# Side-chain edits in a minibinder against an Aerococcus Spx/MgsR regulator

The site on this Spx/MgsR family transcriptional regulator from Aerococcus is polar and rich in arginine and lysine, and much of it lies in loops. A binder must complement those charges and replace the hydrogen bonds that the surface otherwise makes with water.

Target sequence: MISLYGLKQCSTSRRVEKAFTEAGVDYQFYDIREQVPCKEDIKRALESSDRPKQVFNTSGSAYREKNLKDKIDDLSQEEIVDLLASDGMLIKRPLVTDKEVASTGAKEDTVAYWIEKEGK

Starting binder, 83 residues: QLYLVEKVKNLEDKVDVFVLITDLLFKDSEEYREEFYDFASDLLDEHEDGNSEKDLKKKLRKVMKHFEKVYKKYKKELEKKNQ

The binder meets the site mainly through its acidic third helix. Each step makes one edit to the parent, the best design so far, and is compared with it. All structures and binding effects are computed and would need confirming by experiment.

## Step 1: A40K

With A40K included, the binder is predicted to underperform the parent. Ala40, on helix 3, only grazes target Ser59, and the lysine variant cannot be placed reliably. A long cationic side chain may suit this basic surface poorly, although no contact establishes that.

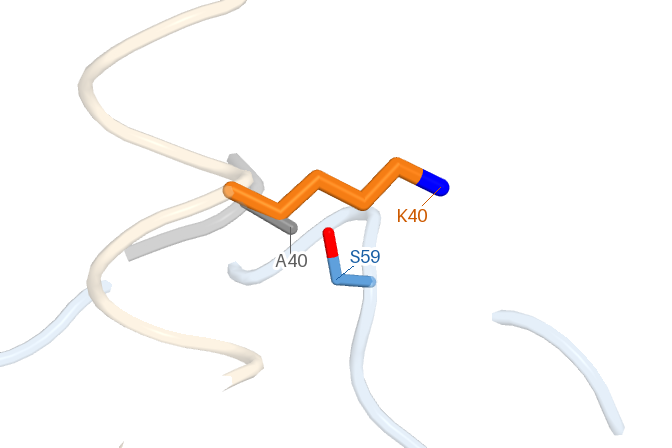
A40K beside target Ser59, with the old side chain in gray, the new one in orange and the target in blue. Dashes in these pictures mark polar contacts in a single prediction; the text follows the consensus of the predictions, so the two can differ.

## Step 2: S41W

The prediction for S41W is that binding falls sharply. Ser41, on helix 3, hydrogen-bonds to target Asn57 and Ser59 and to the backbone of Thr58 and Ser59. Tryptophan gives no dependable binding geometry, probably because its indole is too large to sit so close to this loop.

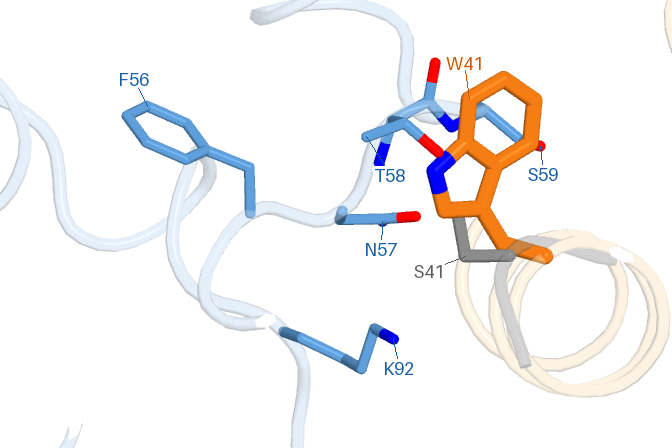
S41W laid onto the parent's pose, with target Phe56, Asn57, Thr58, Ser59 and Lys92.

## Step 3: S41Y

According to the structural model, S41Y greatly decreases binding. The complex again becomes uncertain. Tyrosine retains a hydroxyl but holds it at the far end of a ring, where it presumably cannot reproduce serine's short reach to the target's Asn57–Ser59 segment.

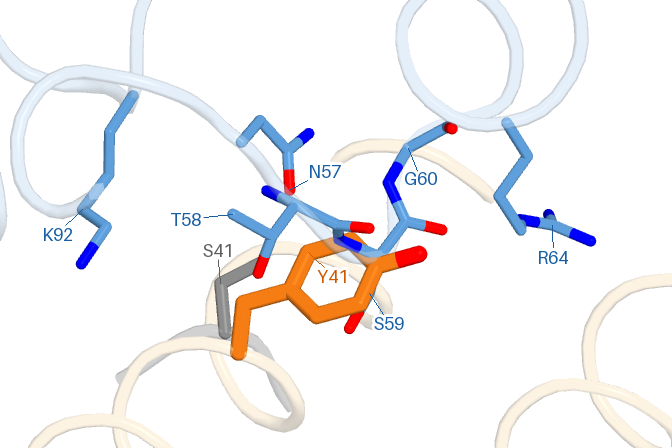
S41Y laid onto the parent's pose, with target Asn57 to Gly60, Arg64 and Lys92.

## Step 4: E48D

As long as E48D is included, the binder is expected to outbind the parent. Glu48, late in helix 3, rests against target Arg51 and forms salt bridges with it and Lys53, whereas the shorter Asp48 holds no persistent contact.

Elsewhere, binder Val19 gains packing against target Arg64, and binder Asp45 pairs with target Lys92. Binder Glu30 loses target Met89, and binder Glu31 loses its bonds to target Arg33 and the Gln9 backbone. Local contacts do not explain the gain, which may reflect this wider rearrangement. E48D is carried forward.

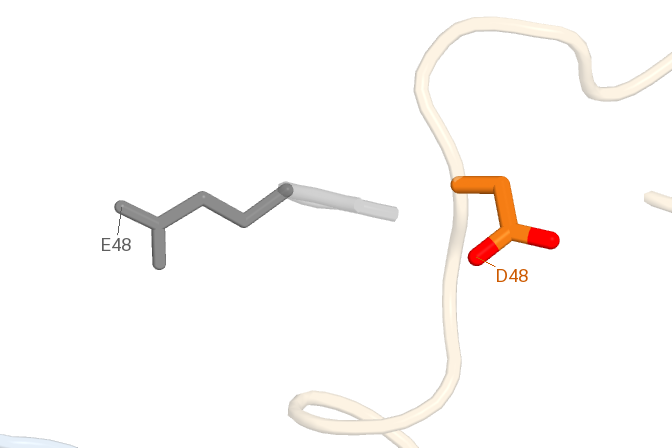
E48D, with the old binder laid onto the new pose and no target residue near enough to draw.

## Step 5: S41H

For S41H, computed binding is down. Histidine hydrogen-bonds to the backbone of target Phe56 and leans on Lys92, but gives up serine's bonds to Asn57, Thr58 and Ser59. The new contacts appear to be a poor exchange for that network.

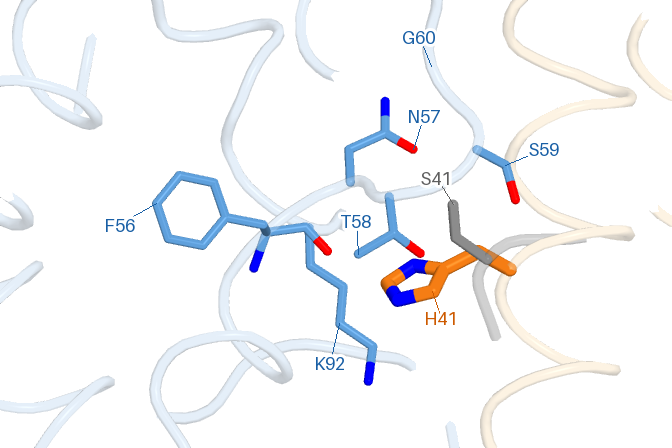
S41H with target Phe56 to Gly60 and Lys92.

## Step 6: D23W

In the model, D23W decreases binding. Asp23, on helix 2, forms a salt bridge with target Arg64, while tryptophan finds no lasting partner. Binder Val19 also loses its packing against that arginine. Removal of the charge pair is the likely cost, despite some contacts gained along helix 3.

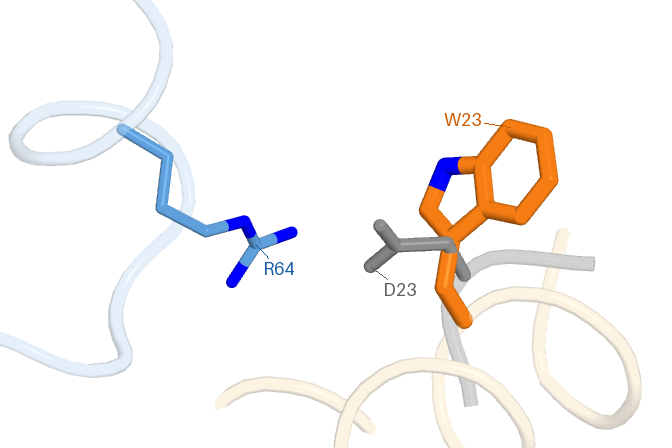
D23W with target Arg64.

## Step 7: S41N

With S41N in place, the binder is predicted to bind better than the parent. Asparagine keeps serine's hydrogen bonds to target Asn57 and the Ser59 backbone, bonds to the Thr58 and Ser59 side chains, and packs against Asn57 and Lys92. Its compact amide offers both a donor and an acceptor, which plausibly extends the network without crowding the loop. S41N joins E48D in the parent.

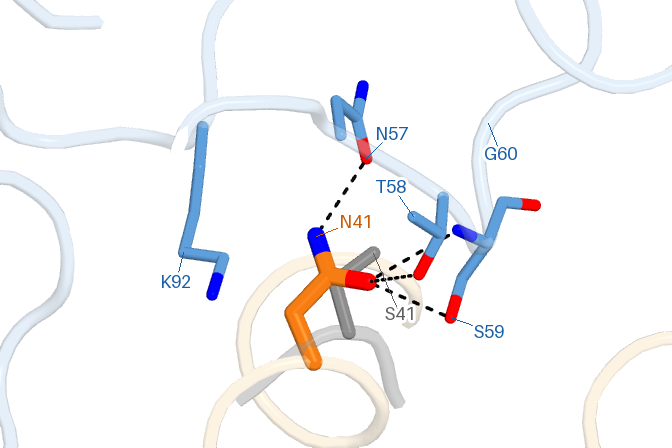
S41N with target Asn57 to Gly60 and Lys92.

## Step 8: E31D

The call for E31D is that predicted binding is flat. Glu31, early in helix 3, lies against target Gln9, and aspartate instead forms a salt bridge with target Arg33. The two interactions seem to be of similar value, and the parent keeps Glu31.

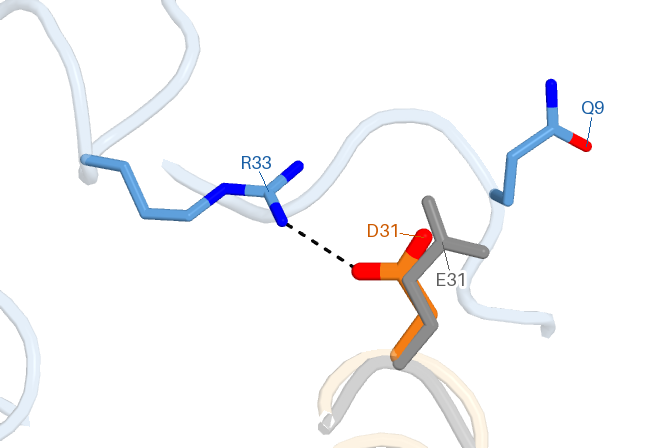
E31D with target Gln9 and Arg33.

## Step 9: E35D

According to the model, E35D leaves binding essentially unaffected. Either acid at this helix 3 position hydrogen-bonds to the side chain and backbone of target Ser11, and aspartate also touches Cys10. Preserving those bonds probably makes the shorter chain acceptable. The edit is not retained.

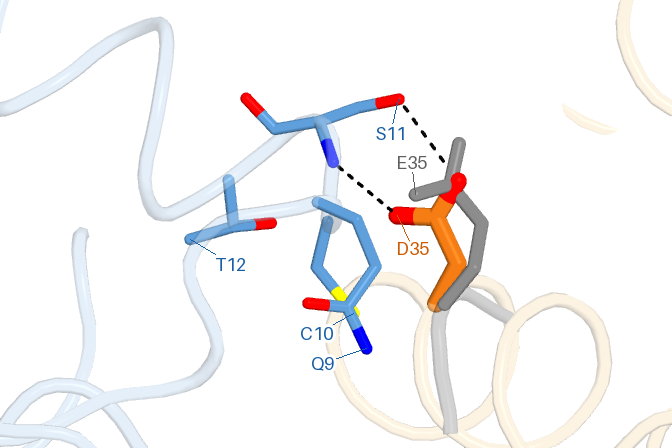
E35D with target Gln9, Cys10, Ser11 and Thr12.

## Step 10: E31H

A binder carrying E31H is expected to track the parent closely. Histidine rests on target Gln9 just as glutamate does. Together with E31D, this suggests that position 31 does not depend on a negative charge or one exact shape. The parent is unchanged.

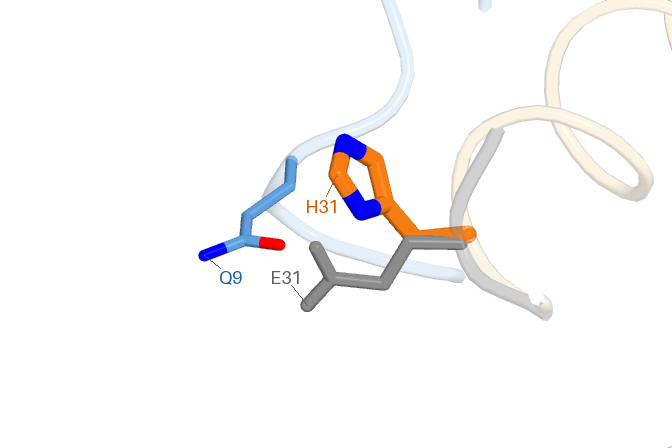
E31H with target Gln9.

## Step 11: N41L

For N41L, predicted binding is far down. Asn41 hydrogen-bonds to target Asn57, Thr58 and Ser59, whereas the leucine variant has no trustworthy placement. Leucine is close to asparagine in size but has a nonpolar side chain, so polarity appears to matter here as well as bulk.

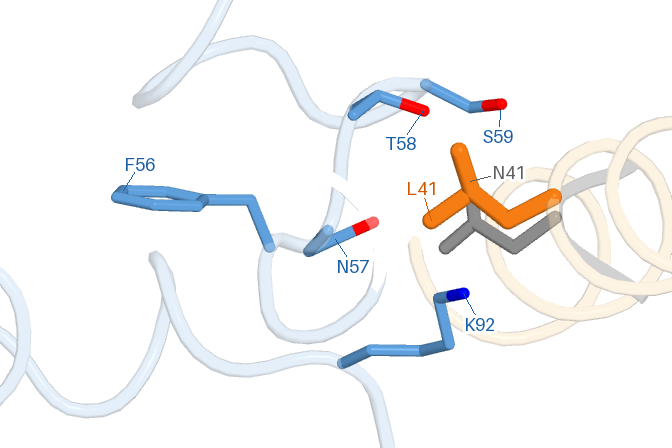
N41L laid onto the parent's pose, with target Phe56 to Ser59 and Lys92.

## Step 12: Y37R

The model indicates that Y37R greatly decreases binding. Tyr37, on helix 3, lies across target Ser59 and Gly60 and hydrogen-bonds to Arg64. No convincing complex emerges with arginine. The edit removes a flat ring from the loop and would bring positive charge near target Arg64, and either change could contribute.

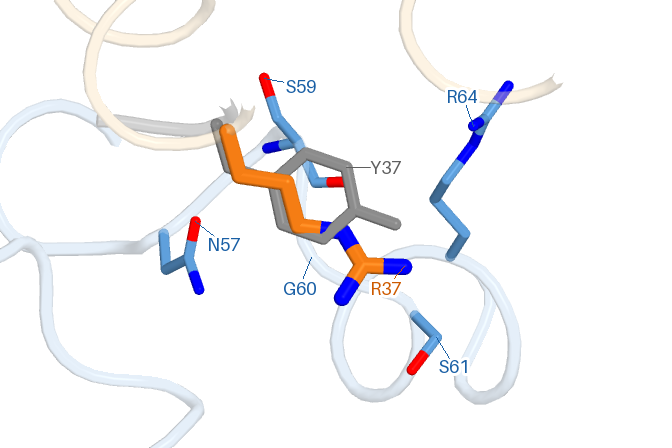
Y37R with target Asn57, Ser59, Gly60, Ser61 and Arg64.

## Step 13: E34Y

With E34Y included, the binder is predicted to fall far short of the parent. Glu34, on helix 3, forms a salt bridge with target Arg93, hydrogen-bonds to Asn57, and packs against Leu7, Met89 and Arg93. The tyrosine variant's binding mode is unresolved. A bulky neutral ring probably matches neither the space nor the charge here.

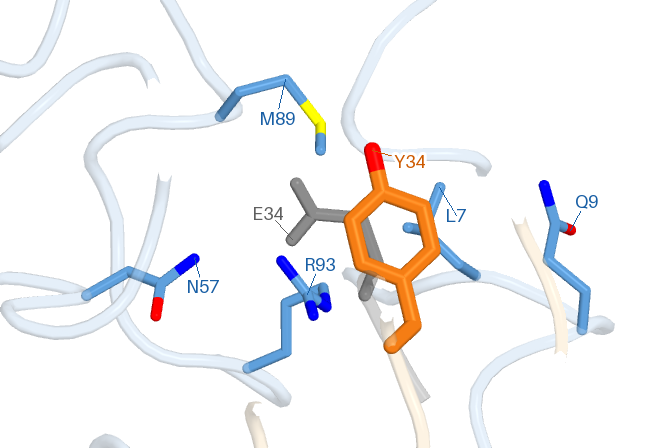
E34Y with target Leu7, Gln9, Asn57, Met89 and Arg93.

## Step 14: D38F

The computed result for D38F is a steep drop in binding. Asp38, one helical turn from Glu34, also pairs with target Arg93 and touches Thr12. Phenylalanine instead meets target Leu7, Gln9 and Cys10, with the binder in a different orientation. This packing apparently cannot replace the salt bridge.

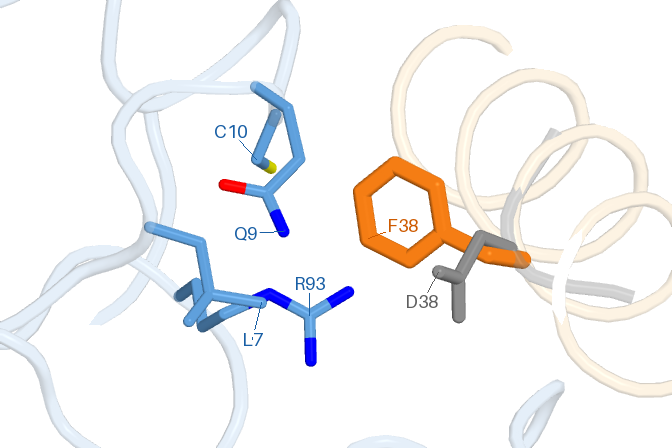
D38F, with the old binder laid onto the new pose, beside target Leu7, Gln9, Cys10 and Arg93.

## Step 15: N51V

In the structural model, N51V leaves binding about the same. Binder position 51 lies in a loop, where neither asparagine nor valine consistently reaches the target, which probably explains the indifference. The parent keeps Asn51.

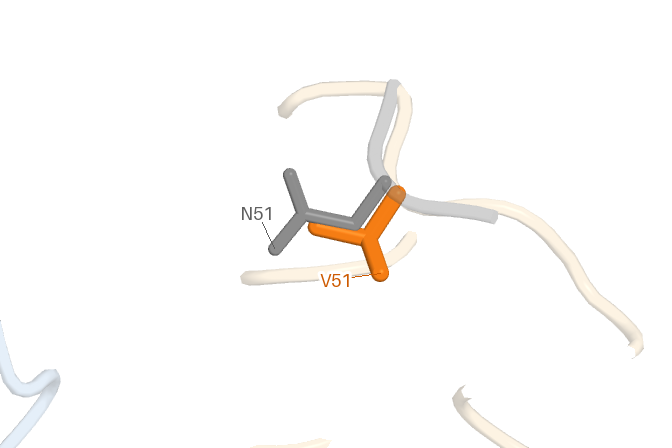
N51V, with no target residue near enough to draw.

## Step 16: V19F

With V19F present, the binder is expected to underperform the parent by a wide margin. Val19, on helix 2, only brushes target Ser59 and Arg64, while phenylalanine packs against both.

New polar contacts appear elsewhere, but binder Glu34 loses hydrogen bonds to target Asn57 and Arg93, and binder Asp42 loses one to the backbone of target Ala106. The larger ring may act as a wedge that disturbs the seating of helix 3.

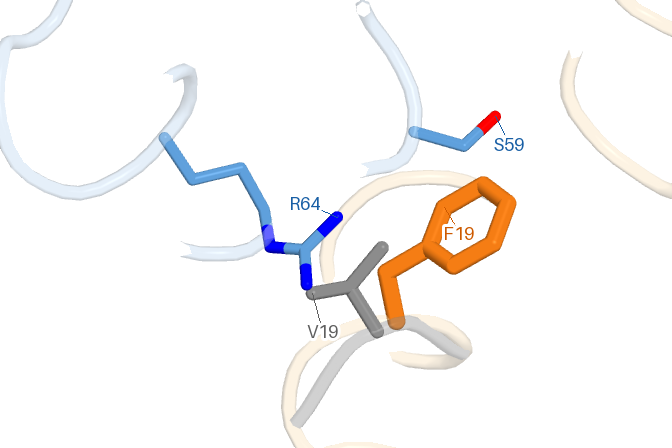
V19F, with the old binder laid onto the new pose, beside target Ser59 and Arg64.

## Step 17: E34L

The prediction for E34L is that binding is sharply down, with no reliable arrangement on the target. Leucine could in principle suit target Leu7 and Met89, but it cannot reproduce glutamate's polar bonds to Arg93 and Asn57. As with E34Y, loss of the carboxylate is a likely cause.

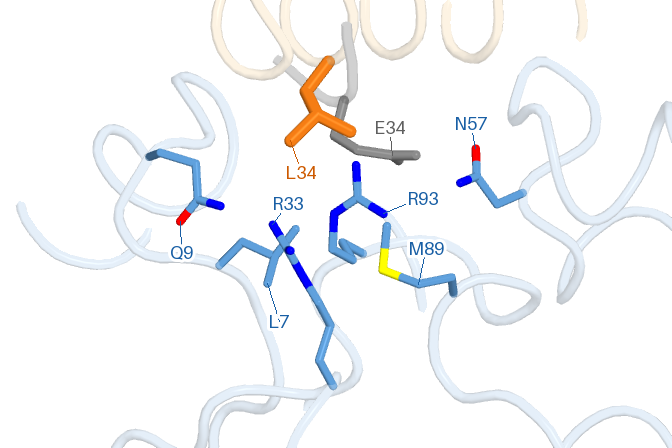
E34L with target Leu7, Gln9, Arg33, Asn57, Met89 and Arg93.

## Step 18: F39L

According to the structural model, F39L increases binding. Both side chains at this helix 3 position only skim target Ser11 and Thr12, so direct contact does not explain the gain.

Binder Asp42 trades its bond to the backbone of target Ala106 for a hydrogen bond to Thr12 and a salt bridge with Arg15. Binder Val19 settles against target Ser59, while binder Asn41 loses its packing with target Asn57 and its bond to Thr58. The smaller leucine may let the helix seat more favorably. F39L is carried forward.

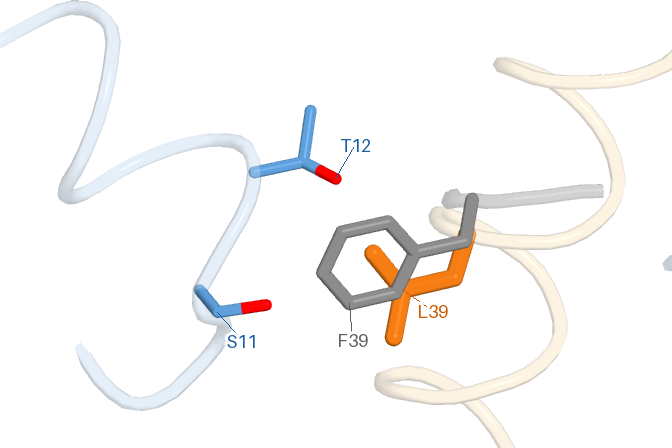
F39L with target Ser11 and Thr12.

## The final design

The best design combines F39L, S41N and E48D. It is predicted to bind far better than the starting design, and its interface is modelled with confidence. In this complex, binder Asp48 forms a salt bridge with target Arg51.

Final sequence: QLYLVEKVKNLEDKVDVFVLITDLLFKDSEEYREEFYDLANDLLDEHDDGNSEKDLKKKLRKVMKHFEKVYKKYKKELEKKNQ

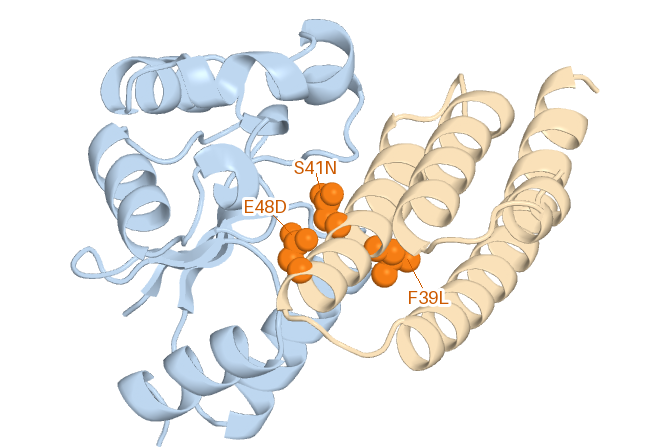
The final complex, with the target in pale blue, the binder in pale orange and the side chains changed by F39L, S41N and E48D as orange spheres.

## What this target wants from a binder

The predictions favor an acidic helix with an interface centered on positions 34, 37, 38 and 41. Binder Glu34 and Asp38 supply carboxylates for target Arg93, and binder Tyr37 supplies a ring for target Ser59 and Gly60. Position 41 calls for a compact hydrogen-bonding side chain, with asparagine ahead of serine.

Around this core, the models favor an acid at binder position 23 facing target Arg64, leucine over phenylalanine at 39, and aspartate over glutamate at 48. Binder Asp42, Asp45 and Asp49 pair with target Arg15, Lys92 and Lys107, respectively, although no edit tests them. Either acid serves at position 35, and positions 31 and 51 tolerate the edits tried.

The predictions argue against rings or leucine at 41, hydrophobic or aromatic replacements for the acids at 23, 34 and 38, positive charge at 37 or 40, and a bulky ring at 19.